# Fitting a nanobody to a response regulator receiver protein

The surface our nanobody covers is made of two helical stretches and a short piece of loop, where glutamates and an arginine lie among leucines, alanines and a methionine. It belongs to our target, a response regulator receiver protein from Geobacteraceae.

Target sequence: MEKRKVLFVDDDVQYLRLLISIVTDVGFDSCRASSAEEALALLATKRFEMMVTDLQMPGMDGLELSTLAKRLDPDMEIVLVTGAVSPEVLVRAATIGISTVLAKPCRVEEIKALVQEGAGASIPAAPTGSGAWRLGRCC

Starting nanobody: EVQLVESGGGLVQAGGSLGLSCSASGLISSILYMGWYRQAPGKQREFVARIYFVDYITYADTVKGRFTISRDNAKNTVYLQMNSLKPEDTAVYYCSSLTLSLREYWGQGTLVTVSS

Backbone model:
Amino acid sequence: MEKRKVLFVDDDVQYLRLLISIVTDVGFDSCRASSAEEALALLATKRFEMMVTDLQMPGMDGLELSTLAKRLDPDMEIVLVTGAVSPEVLVRAATIGISTVLAKPCRVEEIKALVQEGAGASIPAAPTGSGAWRLGRCC
Amino acid sequence: EVQLVESGGGLVQAGGSLGLSCSASGLISSILYMGWYRQAPGKQREFVARIYFVDYITYADTVKGRFTISRDNAKNTVYLQMNSLKPEDTAVYYCSSLTLSLREYWGQGTLVTVSS
């Protein structure tokens, strides 16, 4: 049985190493990209069940990347991670077809749940009101 | 390996128009994006316009509304239509590409001179 693959996109290399260790512990394969262009190159040549992308990156940001990624594979689940959640970000994410928005810093449990269960994951509420937003398609 | 050849440069009066083209050859199926940069005398090379293989297009703020990038996939050619040209648009214009292996390729450049 072929393992599911997750693509992690973040310009913070140390954070990527943590995320990769989490998915390896639950039996998933993963690839990492430290830029939107590296992510697009991987998406052009490989199939992924999920992409977890940072919003704020130099050059092309995570929302622009997600737009292109959905053109390449409309069925791939996208999780957007951001330190600054706003109604504008949530509306844009929903329009693109992003399934979940997570507030930084992400908990290990949140990442595990999303990788294992996808859009149906039960994500524990954060004690301080930060958390996750489940999104449907807009328009 | 990708080879890029620019054409269309020349002398034009301020307010005029000029079209550039960039023909790609070699391993063209691996191109992630093609685009245009320019370098004026004594200045650093600056981004102008870029078109990705999924037809996503970006422009530098200084050229938005005046320049249009487009692609003819049958000819493996990217075009830059430059309208409302200003003397500060005078530069050597370079075609560039990035491949799926994240390798950059550059053309030889073509000179555009905008006289006042």
């Amino acid at each position: 049985m072929e393992k599911r693959k997750v693509l992690f996109v973040d310009d913070d290399v140390q954070y990527l190493r943590l995320l990769i260790s989490i998915v390896t512990d639950v039996g998933f394969d993963s690839c990492r990209a430290s830029s939107a262009e590296e992510a697009l190159a991987l998406l052009a040549t490989k199939r992924f069940e999920m992409m977890v992308t940072d919003l704020q990156m130099p050059g092309m940001d995570g929302l622009e990347l997600s737009t292109l990624a959905k053109r390449l594979d409309p069925d791939m689940e996208i999780v957007l991670v951001t330190g600054a959640v706003s109604p504008e970000v949530l509306v844009r994410a929903a329009t693109i077809g992003i399934s979940t928005v997570l507030a930084k810093p992400c908990r290990v449990e949140e990442i595990k749940a999303l990788v294992q269960e996808g859009a149906g994951a039960s994500i524990p509420a954060a004690p301080t009101g930060s958390g996750a937003w489940r999104l449907g398609r807009c328009c | 390996e990708v080879q890029l050849v620019e054409s269309g440069g020349g002398l034009v009066q301020a307010g005029g128009s000029l079209g550039l083209s960039c023909s790609a050859s070699g391993l063209i199926s691996s191109i992630l994006y093609m685009g245009w940069y320019r370098q004026a005398p004594g200045k650093q090379r600056e981004f102008v316009a870029r078109i990705y293989f999924v037809d996503y297009i970006t422009y530098a703020d200084t050229v938005k509304g005046r320049f249009t990038i487009s692609r003819d996939n049958a000819k493996n050619t990217v075009y830059l239509q430059m309208n409302s040209l200003k003397p500060e648009d005078t530069a050597v214009y370079y075609c560039s590409s990035l491949t799926l292996s994240l390798r950059e390729y550059w053309g030889q450049g073509t000179l555009v001179t905008v006289s006042s």

Nothing here comes from a binding experiment; every structure and every effect is a prediction. Numbering runs sequentially along each chain, without an antibody scheme. Each variant is built on the current lead and compared with it, and all substitutions fall in the binder's recognition loops, CDR1, CDR2 and CDR3.

## L32F and L102Q

Which way does predicted affinity move with L32F in CDR1 and L102Q in CDR3? Downward, so we keep the starting design. One leucine becomes a bulkier aromatic residue and the other a polar amide. Neither design can be placed reliably on the target, so contacts cannot explain the loss.

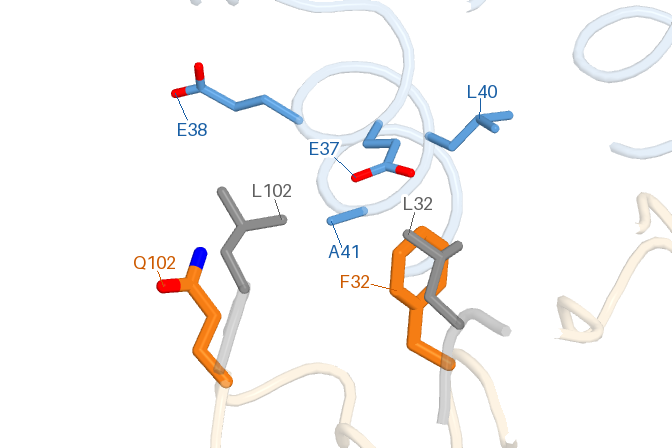
L32F and L102Q, with old side chains in gray, new ones in orange, and target Glu37, Glu38, Leu40 and Ala41 in blue. In every panel, a dashed line is a polar contact in that particular model; some don't hold up in repeat predictions, and the text doesn't count them.

## L100K

Is L100K, in CDR3, expected to increase affinity? No, a decrease is expected, and the starting design stays. Lysine puts a flexible, charged chain where a branched hydrocarbon was. With no dependable model of either complex, we cannot say what that charge meets.

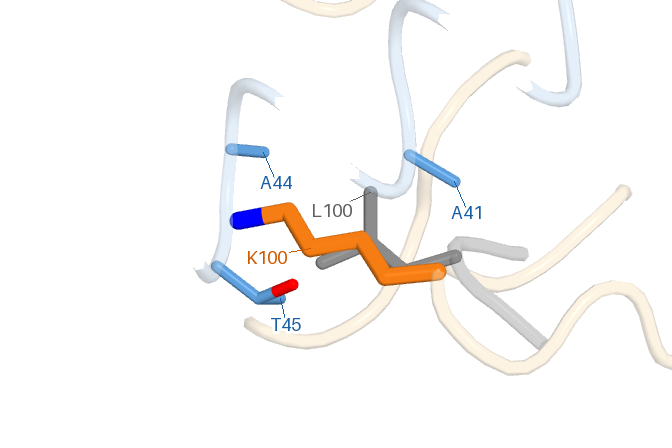
L100K near target Ala41, Ala44 and Thr45.

## V54L

True or false: V54L, in CDR2, strengthens predicted binding. True, and this variant becomes the current lead.

The nanobody now has a credible position on the target. Its Leu54 rests against target Arg71 and Leu72, and makes a backbone hydrogen bond to that arginine. Leucine is a carbon longer than valine, and the extra reach plausibly lets it meet the target's leucine and the hydrocarbon stem of the arginine.

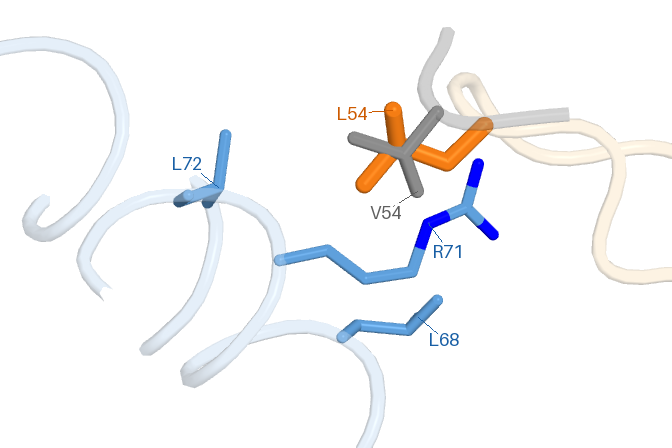
V54L beside target Leu68, Arg71 and Leu72.

## L102R

Where does L102R, in CDR3, take the computed affinity? Steeply downward, so the current lead stands.

Binder Leu102 lies against target Glu38, and you might expect arginine to form a salt bridge there. Instead, the variant has no convincing fit. Perhaps the site suits an uncharged chain lying along the glutamate, but the contacts do not settle the reason.

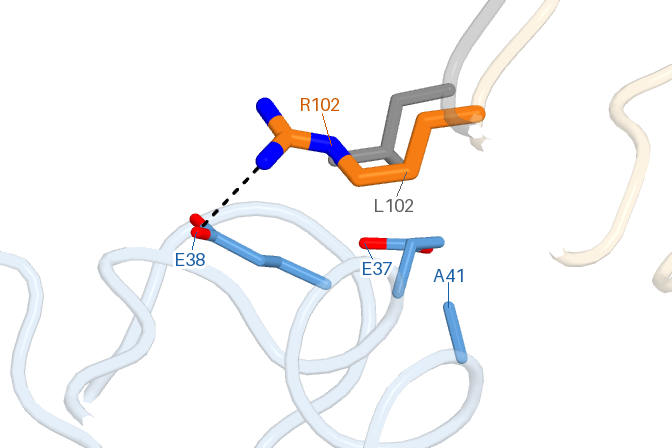
L102R with target Glu37, Glu38 and Ala41.

## L32E

Should we expect tighter binding from L32E in CDR1? No, we should expect much weaker binding, and leucine stays.

Binder Leu32 nestles against target Glu37 and Leu40, whereas the variant lacks a well-defined placement. A carboxylate here would probably be repelled by the target's glutamate and would be costly to bury beside its leucine.

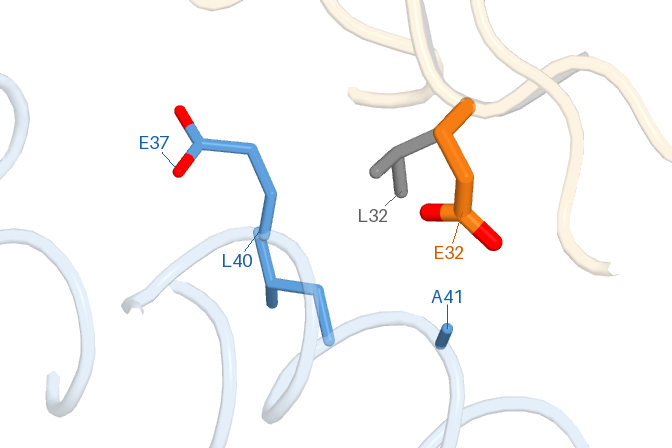
L32E alongside target Glu37, Leu40 and Ala41.

## Y52K

True or false: Y52K, in CDR2, improves modelled binding. False; it becomes far weaker, and the substitution is dropped.

Binder Tyr52 hydrogen-bonds to target Glu37 and leans on target Met60. With lysine, the model no longer finds a trustworthy complex. Lysine could complement the glutamate's charge, but it probably cannot replace a rigid ring that both covers the methionine and positions a hydroxyl.

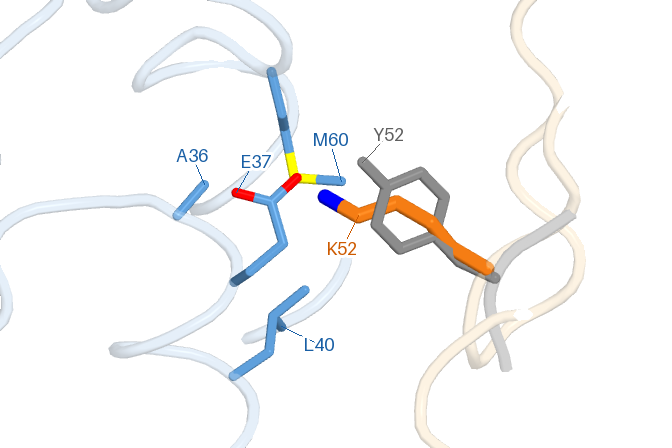
Y52K among target Ala36, Glu37, Leu40 and Met60.

## Y33W and L54G

In which direction do Y33W in CDR1 and L54G in CDR2 push predicted affinity? Far downward, and neither is kept.

In the current lead, Tyr33 contacts target Glu37, while Leu54 meets target Arg71 and Leu72. The variant's placement is uncertain. Tryptophan may crowd its site, and glycine removes a side chain while loosening the loop. Either or both could be responsible.

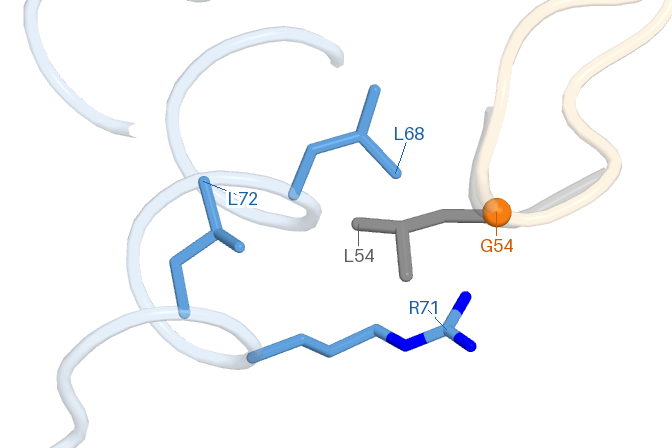
L54G with target Leu68, Arg71 and Leu72.

## F53N and L98F

Are F53N in CDR2 and L98F in CDR3 expected to raise affinity? No, a large fall is expected, so the current lead holds.

Binder Phe53 covers target Leu40 and Leu72, and binder Leu98 sits against target Glu37. No reliable arrangement survives the substitutions. Asparagine seems a poor partner for two leucines, and phenylalanine may be too broad for the CDR3 site, but we cannot separate these effects.

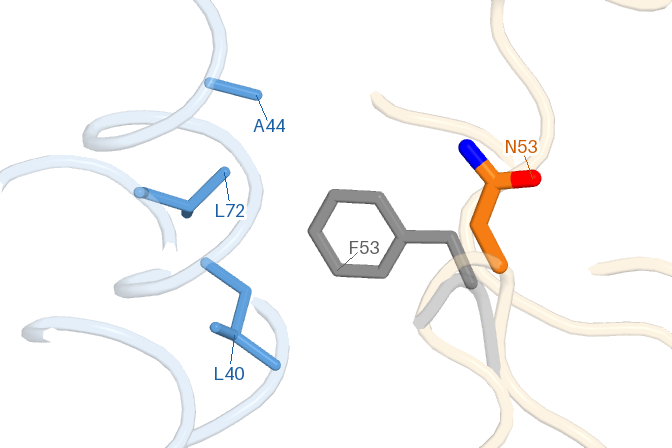
F53N near target Leu40, Ala44 and Leu72.

## F53M

True or false: F53M, in CDR2, strengthens computed binding. True, and it joins V54L in the current lead.

Where the binder's phenylalanine pressed against target Leu40 and Leu72, methionine only grazes target Ala44, Leu68 and Leu72. Meanwhile, binder Leu32 gains contact with target Ala41. The flexible, still nonpolar chain may let the neighbouring loop settle better, so the benefit of a substitution need not lie at the substituted residue.

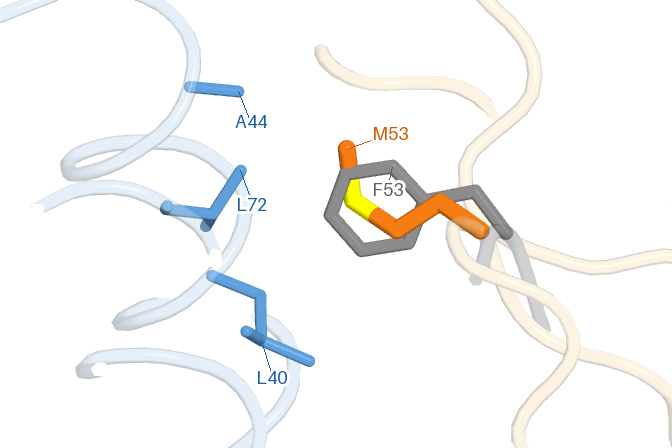
F53M beside target Leu40, Ala44 and Leu72.

## T58M and L102M

Which way does modelled affinity go with T58M in CDR2 and L102M in CDR3? Upward, and both enter the current lead.

Binder Thr58 had no lasting contact with the target, while Met58 brushes the target's loop at Gly59 and Met60. Binder Met102 keeps leucine's contact with target Glu38 and also reaches target Glu37, which gains a salt bridge to binder Arg50. Methionine's long, pliable chain may help at either position, but we cannot credit one substitution alone.

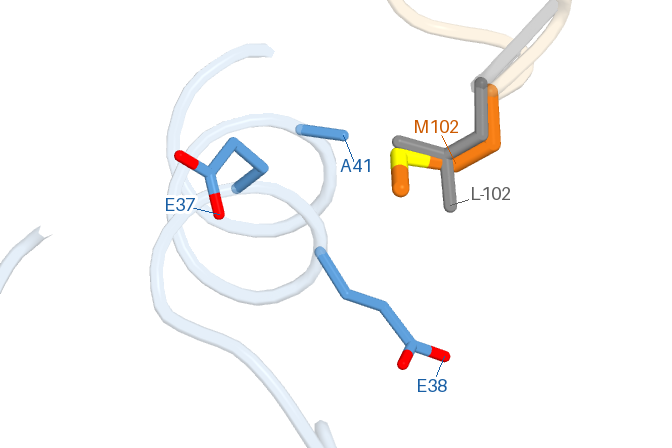
L102M alongside target Glu37, Glu38 and Ala41.

## L32H and Y56L

Do we expect higher affinity from L32H in CDR1 with Y56L in CDR2? No, a sharp decrease is expected, and both are set aside.

Binder Leu32 touches target Glu37, Leu40 and Ala41. Binder Tyr56 spreads over target Met60, Glu64 and Leu68, hydrogen-bonding to the glutamate. The variant cannot be positioned with confidence. Histidine may be too polar for the first site, or leucine too small for the second.

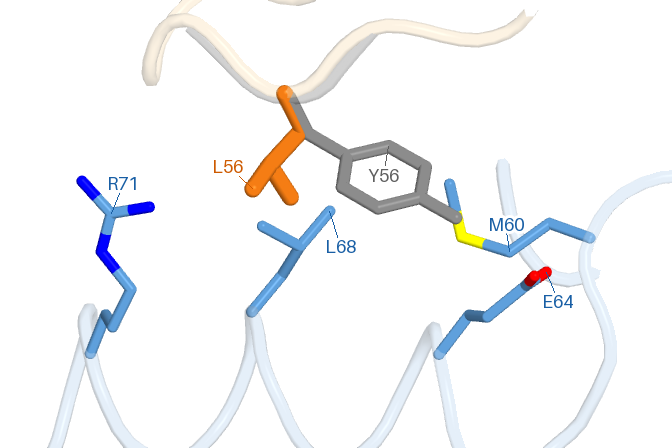
Y56L among target Met60, Glu64, Leu68 and Arg71.

## Y56K and L100N

True or false: Y56K in CDR2 with L100N in CDR3 improves predicted binding. False; it weakens greatly, and the current lead remains.

The binder gives up both the ring that covers target Met60, Glu64 and Leu68 and the leucine that rests on target Ala41 and Ala44. No clear binding geometry emerges. Both replacements bring polar groups to largely nonpolar surfaces, a likely cost that we cannot divide between them.

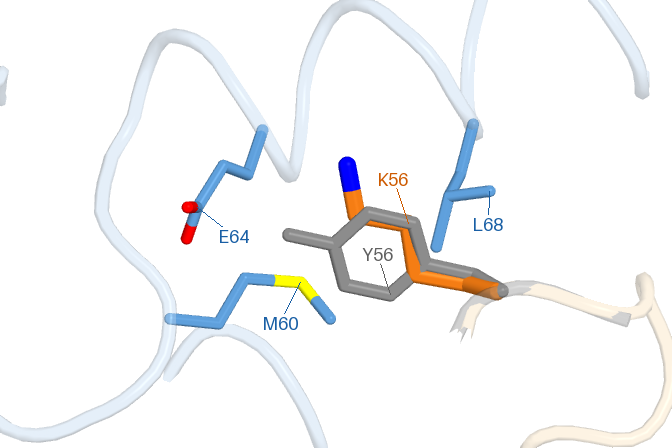
Y56K near target Met60, Glu64 and Leu68.

## L32V

Where does computed affinity move with L32V in CDR1? Essentially nowhere, so the current lead keeps leucine.

Valine meets the same target residues, Glu37, Leu40 and Ala41. Binder Met53 also settles against target Leu40 and Leu72, and binder Leu54 reaches target Leu68. A smaller aliphatic chain appears sufficient here, though the added contacts bring no evident gain.

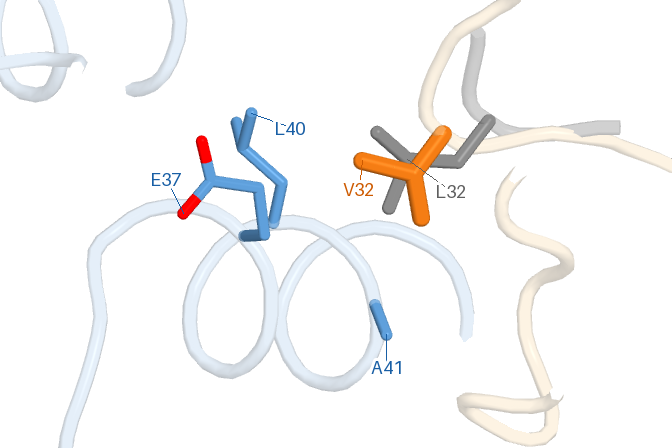
L32V with target Glu37, Leu40 and Ala41.

## L32S and Y33F

Is the CDR1 pair L32S and Y33F expected to increase affinity? No, a large decrease is expected, and neither goes forward.

Serine removes most of the hydrocarbon facing target Glu37, Leu40 and Ala41, while phenylalanine takes the hydroxyl off the ring beside target Glu37. The modelled complex becomes unreliable. Lost nonpolar contact is a plausible cause, but the hydroxyl may matter too.

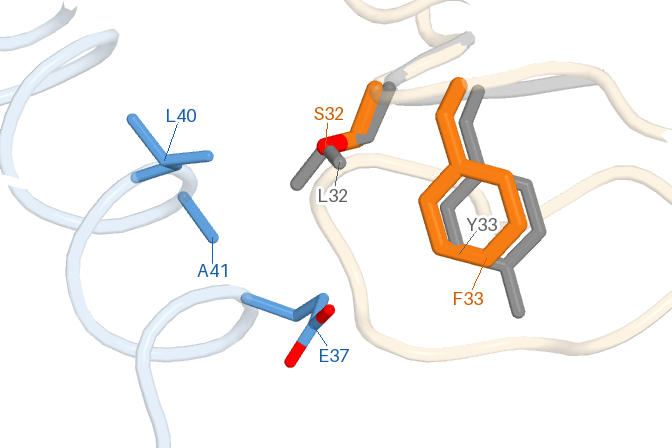
L32S and Y33F beside target Glu37, Leu40 and Ala41.

## L32Y and Y33V

True or false: L32Y with Y33V, both in CDR1, strengthens modelled binding. False; it is much weaker, and the current lead is unchanged.

The aliphatic and aromatic side chains effectively trade places, and the nanobody finds no secure seat. Tyrosine may overfill the space by target Leu40 and Ala41, while valine may fall short of target Glu37. Keeping a similar overall composition is evidently not enough.

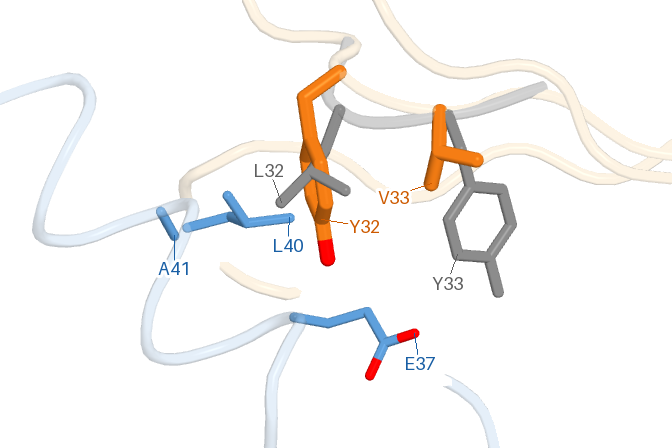
L32Y and Y33V near target Glu37, Leu40 and Ala41.

## L54N and L98P

Which way do L54N in CDR2 and L98P in CDR3 shift predicted affinity? Sharply downward, so both leucines stay.

Binder Leu54 lies along target Arg71 and Leu72, and binder Leu98 against target Glu37. The variant's fit is too uncertain to assign contacts. Asparagine offers less nonpolar surface and proline may distort its loop, so either could account for the loss.

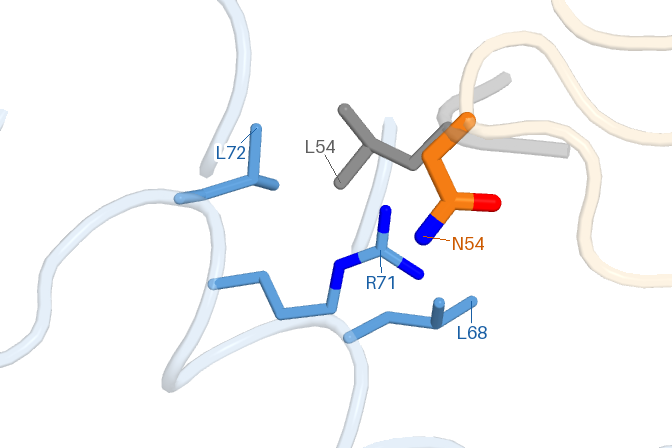
L54N alongside target Leu68, Arg71 and Leu72.

## Y56F

Is Y56F, in CDR2, expected to increase affinity? No, essentially no change is expected, and tyrosine stays.

Phenylalanine loses the hydrogen bond to target Glu64 but still lies across target Met60, Glu64 and Leu68. This suggests that the ring does most of the work. A hydrogen bond can add little when its partners could bond to water instead.

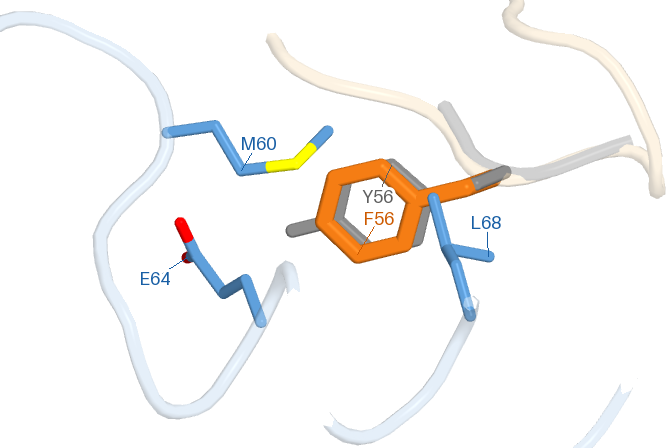
Y56F with target Met60, Glu64 and Leu68.

## What this target wants from a binder

The best design overall carries F53M, V54L, T58M and L102M. It is predicted to bind far better than the start, with moderate confidence in its modelled interface.

Final nanobody: EVQLVESGGGLVQAGGSLGLSCSASGLISSILYMGWYRQAPGKQREFVARIYMLDYIMYADTVKGRFTISRDNAKNTVYLQMNSLKPEDTAVYYCSSLTLSMREYWGQGTLVTVSS

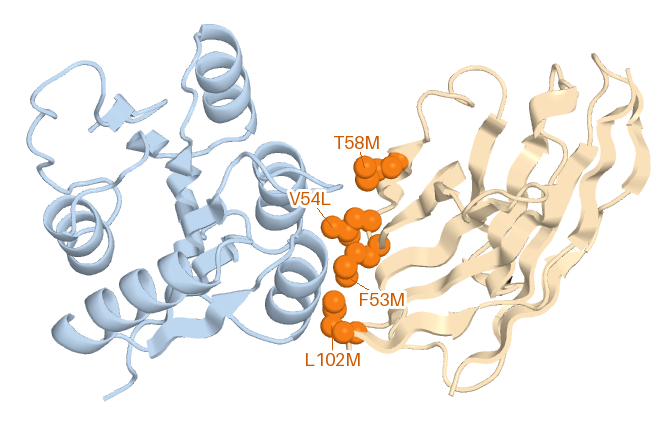
The whole final complex, with the target in pale blue, the binder in pale orange, and side chains that differ from the start as orange spheres.

The predictions favor a binder that surrounds target Glu37, with a salt bridge from Arg50, a hydrogen bond from Tyr52, and close contact from Leu32, Tyr33, Leu98 and Met102. At binder position 32 they favor an aliphatic chain, with leucine and valine serving about equally.

Elsewhere they favor mostly nonpolar side chains on the binder: leucine at 54 against target Arg71 and Leu72, an aromatic ring at 56 over target Met60, Glu64 and Leu68, and methionine over phenylalanine at 53. Leucine at binder position 100 appears to suit target Ala41 and Ala44. The binder's methionines at 58 and 102 are supported only as a pair.

The clearest thing to avoid is a new charge at these contacts: L32E, Y52K, L100K and L102R each lower predicted affinity, even where an opposite charge lies nearby. Replacing nonpolar contacts with small or polar residues also looks unfavorable, although that evidence comes only from paired substitutions.